# Fitting a nanobody to a virulence factor domain

A tryptophan sits on a strand of our target, a virulence factor domain-containing protein from Alphaproteobacteria. It shares its binding site with a tyrosine, a leucine and a helical stretch carrying two acidic side chains.

Target sequence: MASTDITLVCWRDIPAQVIVGKGRKAAKQVLPERFEQAIDRAAMKVGAADTDAYLAEWRKTSLGSQEGDPSDIAAREIARLDAEYDQERLKQLIANDGWA

Starting nanobody: DVQLVESGGGLVQPGGSLRLSCAASGFTLSSADMGWFRQAPGKEREFIGAILRIRGRTYYAISERGRFTISRDNSKNTLYLQMNSLRPEDTAVYYCAATDLSFSDLVLNPEDNYWGQGTLVTVSS

Predicted starting complex, target first:
Amino acid sequence: MASTDITLVCWRDIPAQVIVGKGRKAAKQVLPERFEQAIDRAAMKVGAADTDAYLAEWRKTSLGSQEGDPSDIAAREIARLDAEYDQERLKQLIANDGWA
Amino acid sequence: DVQLVESGGGLVQPGGSLRLSCAASGFTLSSADMGWFRQAPGKEREFIGAILRIRGRTYYAISERGRFTISRDNSKNTLYLQMNSLRPEDTAVYYCAATDLSFSDLVLNPEDNYWGQGTLVTVSS
């Protein structure tokens, strides 16, 4: 089974999406809607909605690589992140302008 | 098969208006972030603005603030760019792009986007 790269996409320190693989055949899964809502709240709070500052805050980080089915890998990573980032942690991220 | 097809380009006089369309097939607009880019002769492709899948929130490059408006019609699976107060320096090939990745990839990793073939806009007397 081939090893596949795992990418976490964030706005500042708020996770948004897990990508396993590259290009159009990558397994991609967004985190639950509360993550997107947290990003939108943080962006509006800091006034980034009308500037290049919002665009510049998006980042990708590597979560390493794993062997296995890319969709299964993505689902497991989403579940892990969902558990790690409960609503209180997202609230704290919003209160700290999107930063851990 | 994902396909994006731009239309609506043409010759327009300075000060005029033009609406570009980008018809999408092979995916639903609500599942993607989409944007408009342009490339003038001899210049690098430049970002104009985008519409996000979440809440249809729009972001624009600062240089285009106030003259251009991005919208979408999910029932027609079509993205629009309304351009007003056009100037000769707006002459370019206009491209739509889409990503089913995060919004950041639309702007920062354009090689991962789905791209249309472009529509030429010429602003001249």

At the start, the nanobody's CDR3 loop meets that tryptophan, W58, along with target Q17, K28, Y54 and L55, while CDR2 faces the acidic E36 and D40. Numbering runs sequentially along each chain, with no antibody scheme. Each round edits the best design so far, called the parent. All structures and binding effects here come from prediction, not measurement.

## Round 1: S104A

In simulations of the complex, the S104A variant is predicted to bind less favorably than the parent. The CDR3 serine rests against target W58, and alanine removes only its hydroxyl. The variant cannot be placed reliably on the target, so the contacts leave this loss unexplained.

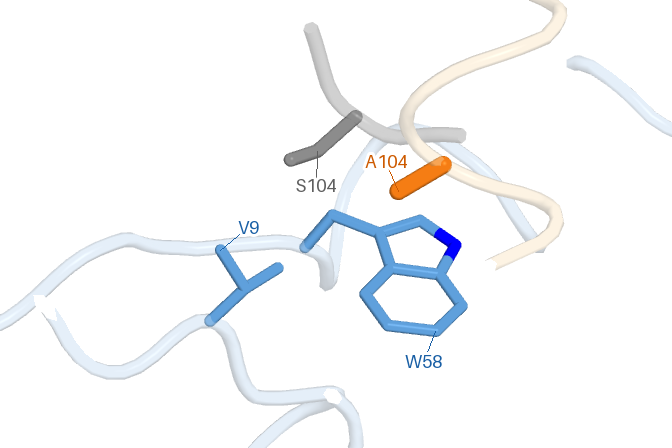
S104A near target V9 and W58, with the old side chain in gray, the new one in orange and target residues in blue. The close-ups each come from a single predicted structure, whose polar contacts are dashed; only those that persist from model to model count as bonds in the text.

## Round 2: S102E/F103Y

The S102E/F103Y variant is predicted to associate far less readily than the parent. In the parent's CDR3, S102 makes a backbone hydrogen bond to target Q17, and F103 nestles against target Y54, L55 and W58. Added charge and polarity may suit this largely hydrophobic patch poorly, but the new pose is uncertain and neither edit can be blamed alone.

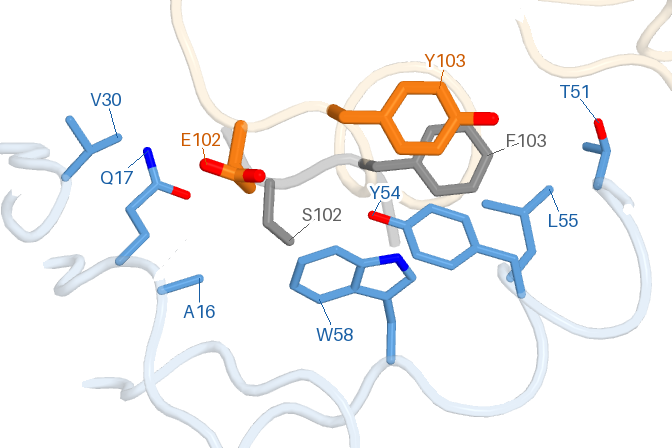
S102E/F103Y with target residues including Q17, Y54, L55 and W58.

## Round 3: R55S

The computed verdict on R55S is reduced binding. This CDR2 arginine only grazes target Q37, and the variant has no dependable pose. Direct contacts explain little, though a positive charge may be useful near the acidic helix.

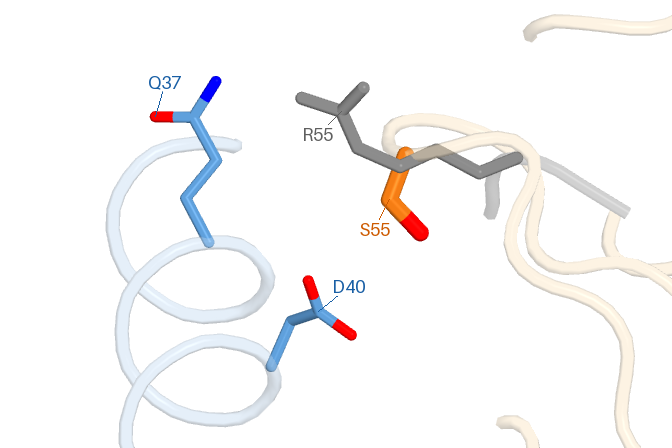
R55S beside target Q37 and D40.

## Round 4: S102K

S102K brings a predicted loss of affinity. A small residue whose backbone bonds to target Q17 becomes long and positively charged. Lysine could in principle make the same bond, so its size or charge is the likelier problem, although its placement is unresolved.

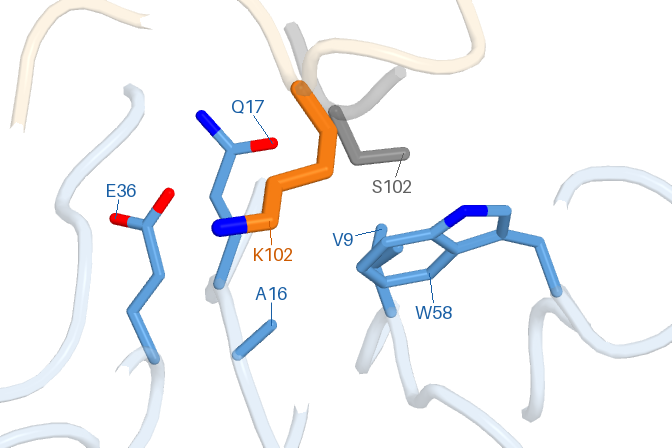
S102K with target residues including A16, Q17 and W58.

## Round 5: R57H/S104I

When modelled with the target, R57H/S104I binds less favorably than the parent. R57 in CDR2 forms a salt bridge with target D40 and lies against M44. Histidine, shorter and mostly neutral, would struggle to replace it, while isoleucine might crowd target W58. Without a trustworthy pose, either could be responsible.

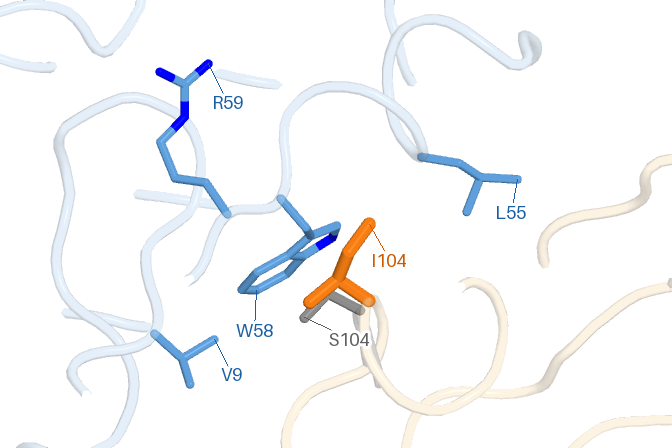
S104I laid onto the parent's pose, near target V9, L55, W58 and R59.

## Round 6: F103R/Y114N

F103R/Y114N is expected to associate less readily than the parent. Both edits fall in CDR3, where Y114 has no lasting target contact and F103 touches target Y54, L55 and W58. Swapping that ring for a charge is a plausible cost, but the edits are not separated and the variant's geometry is uncertain.

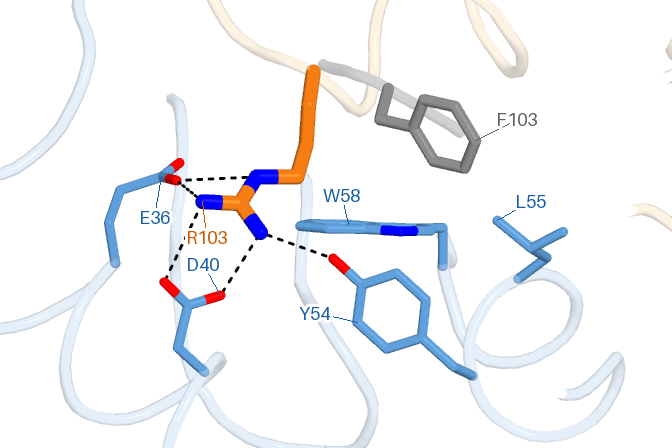
F103R among target E36, D40, Y54, L55 and W58.

## Round 7: I54V/S102T

For I54V/S102T, the predicted verdict is improved binding, and this variant replaces the starting design as parent. In CDR2, I54 touched only target E36, whereas the smaller valine meets E36, Q37 and D40. In CDR3, threonine adds a methyl group and packs against target Q17 and W58, where serine made a backbone hydrogen bond to Q17.

Elsewhere, binder R53 gains a salt bridge to target E36 and binder Y59 reaches target D50, although binder R55 approaches the like-charged target R41. This suggests the interface settles differently, with credit belonging to the pair.

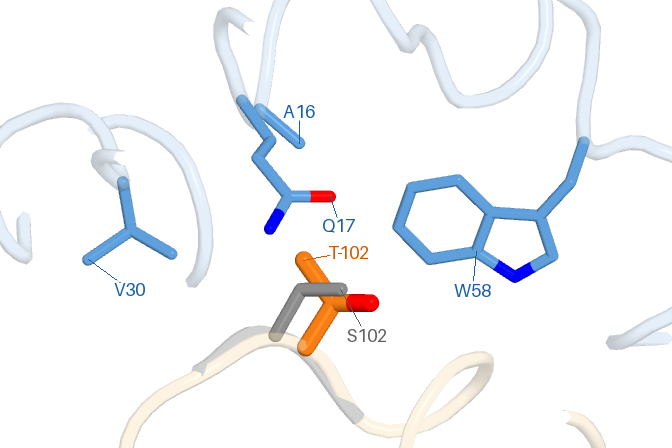
S102T with the old binder laid onto the new pose, near target A16, Q17, V30 and W58.

## Round 8: F103K/D105N

F103K/D105N gives a large loss in predicted affinity. In the parent's CDR3, F103 leans on target Y54 and L55, and D105 hydrogen-bonds to target Q17. No reliable pose emerges. The result fits a preference for a hydrophobic residue at 103, but the aspartate's lost charge could also matter.

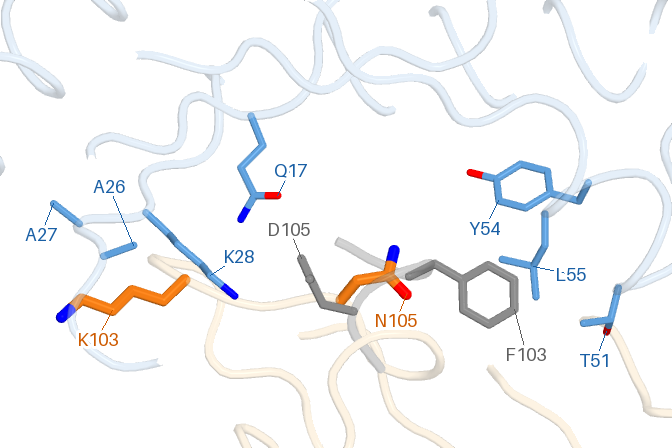
F103K/D105N laid onto the parent's pose, with target residues including Q17, K28, Y54 and L55.

## Round 9: S104A

In simulations of the complex, the S104A variant is predicted to bind more favorably than the current parent, and it is carried forward. Serine and alanine both contact target W58, and a plain methyl may suit the ring better. Yet the same edit hurt in round 1, so its benefit apparently depends on the setting that I54V/S102T creates.

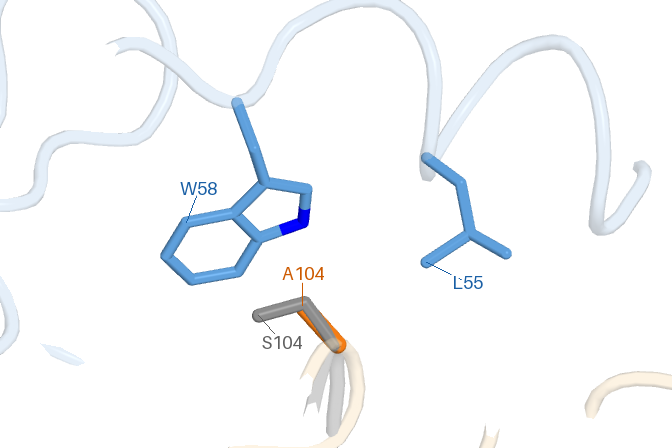
S104A beside target L55 and W58.

## Round 10: V54R

The V54R variant is predicted to associate much less readily than the parent. Arginine might seem a natural partner for target E36 and D40, but valine already sits against both, and against Q37. There may be no room for a long side chain, though the variant's pose is too uncertain to confirm this.

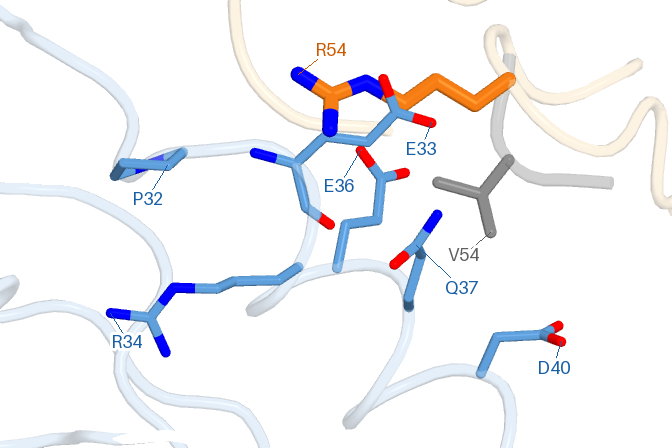
V54R laid onto the parent's pose, with target residues including E33, E36, Q37 and D40.

## Round 11: D105S

The modelled verdict on D105S is reduced binding. The CDR3 aspartate hydrogen-bonds to target Q17, while the shorter serine makes no consistent contact. Binder L101 now touches Q17, but that apparently fails to make up for the lost bond.

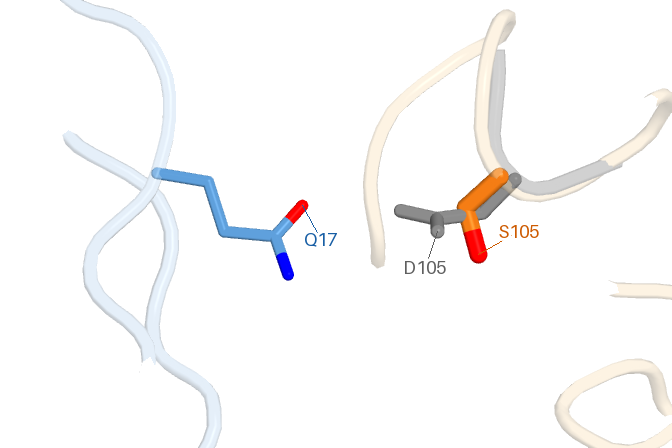
D105S beside target Q17.

## Round 12: D33N

D33N produces a large gain in predicted affinity and joins the parent. The CDR1 aspartate held a negative charge close to target E36. Asparagine, similar in shape but neutral, only brushes that glutamate, while binder R53 gains packing against it. The likely benefit is relief of charge repulsion, which needs no strong new contact from the edited residue.

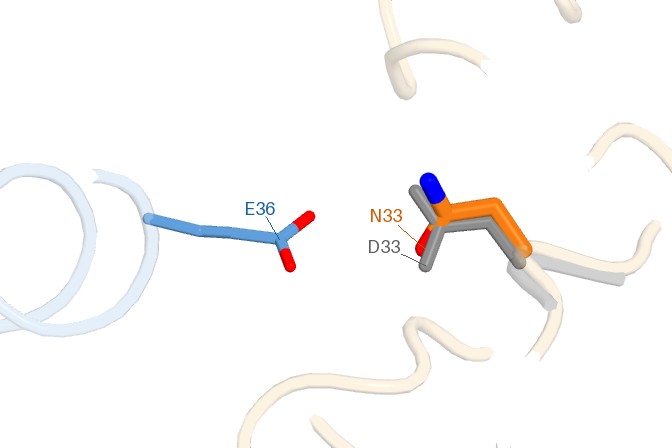
D33N beside target E36.

## Round 13: V54Y

In the simulated complex, V54Y is predicted to bind far less favorably than the parent. Valine's packing against target E36, Q37 and D40 gives way to glancing contacts with E33 and E36. Binder R55 also loses the salt bridge to target D40 that it has in the parent. New contacts, from binder N33 to E36 and binder R57 to D40, do not appear to compensate. As with arginine, bulk is the probable trouble.

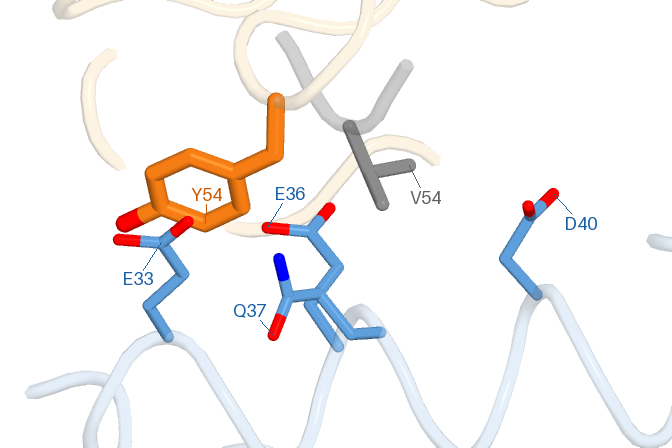
V54Y among target E33, E36, Q37 and D40.

## Round 14: R55S

With R55S, the nanobody is expected to associate far less readily than the parent. Here the arginine hydrogen-bonds to the backbone of target Q37 and pairs with the charge of D40, whereas serine offers just a hydrogen bond to D40.

Binder R53 and V54 also lose packing on target E36, and V54 on D40, despite new contacts from binder N33, V54 and R57. R55 seems to anchor CDR2, which may explain why the penalty is larger than in round 3.

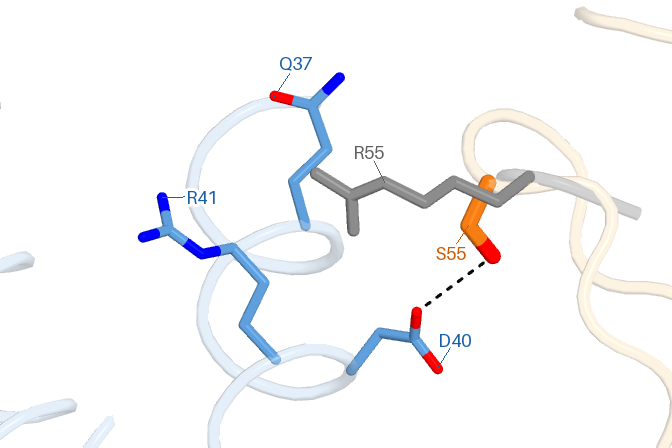
R55S beside target Q37, D40 and R41.

## Round 15: D100S

The computed verdict on D100S is essentially unchanged binding, so the parent stays. Both side chains merely skim target V30 from CDR3. Unlike binder D33, this aspartate has no evident repulsion to relieve.

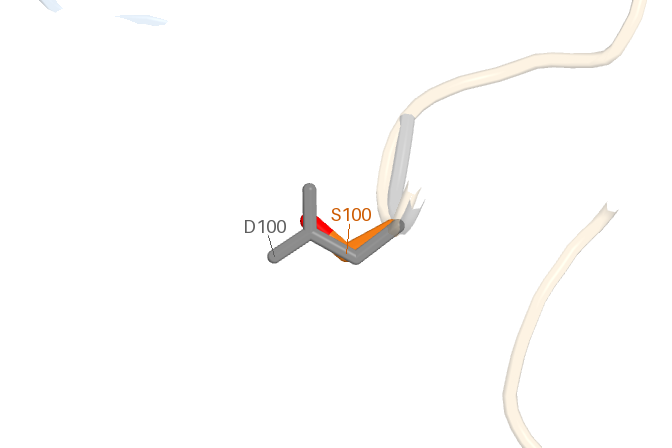
D100S, with no target residue close enough to draw.

## Round 16: A32Y

A32Y leaves predicted affinity about level with the parent and is not kept. Neither residue at this CDR1 position holds a contact with the target, which probably explains why the extra bulk matters so little.

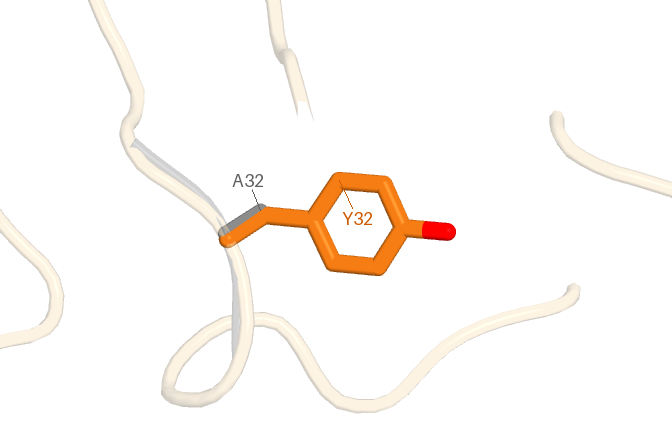
A32Y, with no target residue near enough to show.

## What this target wants from a binder

The best design in the series is D33N/I54V/S102T/S104A, the parent since round 12. It is predicted to bind far better than the start, with a confidently modelled interface.

Final sequence: DVQLVESGGGLVQPGGSLRLSCAASGFTLSSANMGWFRQAPGKEREFIGAILRVRGRTYYAISERGRFTISRDNSKNTLYLQMNSLRPEDTAVYYCAATDLTFADLVLNPEDNYWGQGTLVTVSS

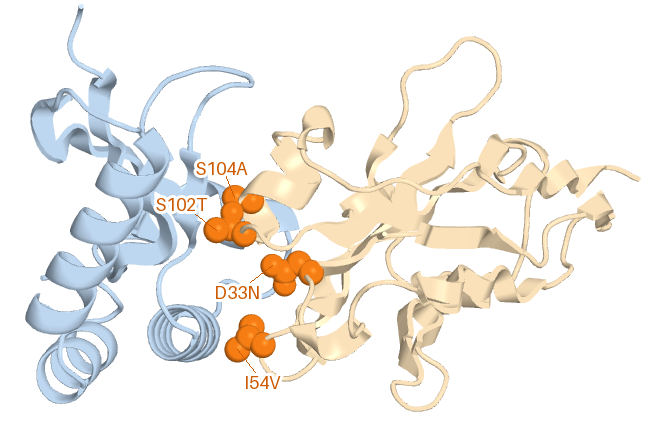
The whole final complex, with the target in pale blue, the binder in pale orange and side chains that differ from the start as orange spheres.

Along the acidic helix, the predictions favor arginines around a compact hydrophobic residue. Binder R53 pairs with target E36, binder R55 and R57 pair with target D40, and V54 fits against the helix. Nearby binder position 33 does better as a neutral amide than as an acid.

Around target W58, they favor small side chains, with T102 and A104 working in the company of V54. Binder F103 supplies a hydrophobic ring against target Y54, although it is only ever replaced alongside other edits, and binder D105 supplies a hydrogen bond to target Q17. Untested contacts round out the interface, including binder Y59 on target Y54, V107 on target L55 and D112 with target K28.

The predictions argue against bulk at binder position 54, shortening R55 or D105, a charge at 102 and probably added polarity at 103. They also favor retrying a small edit once its neighbors change, since alanine at 104 helps in one setting and hurts in another.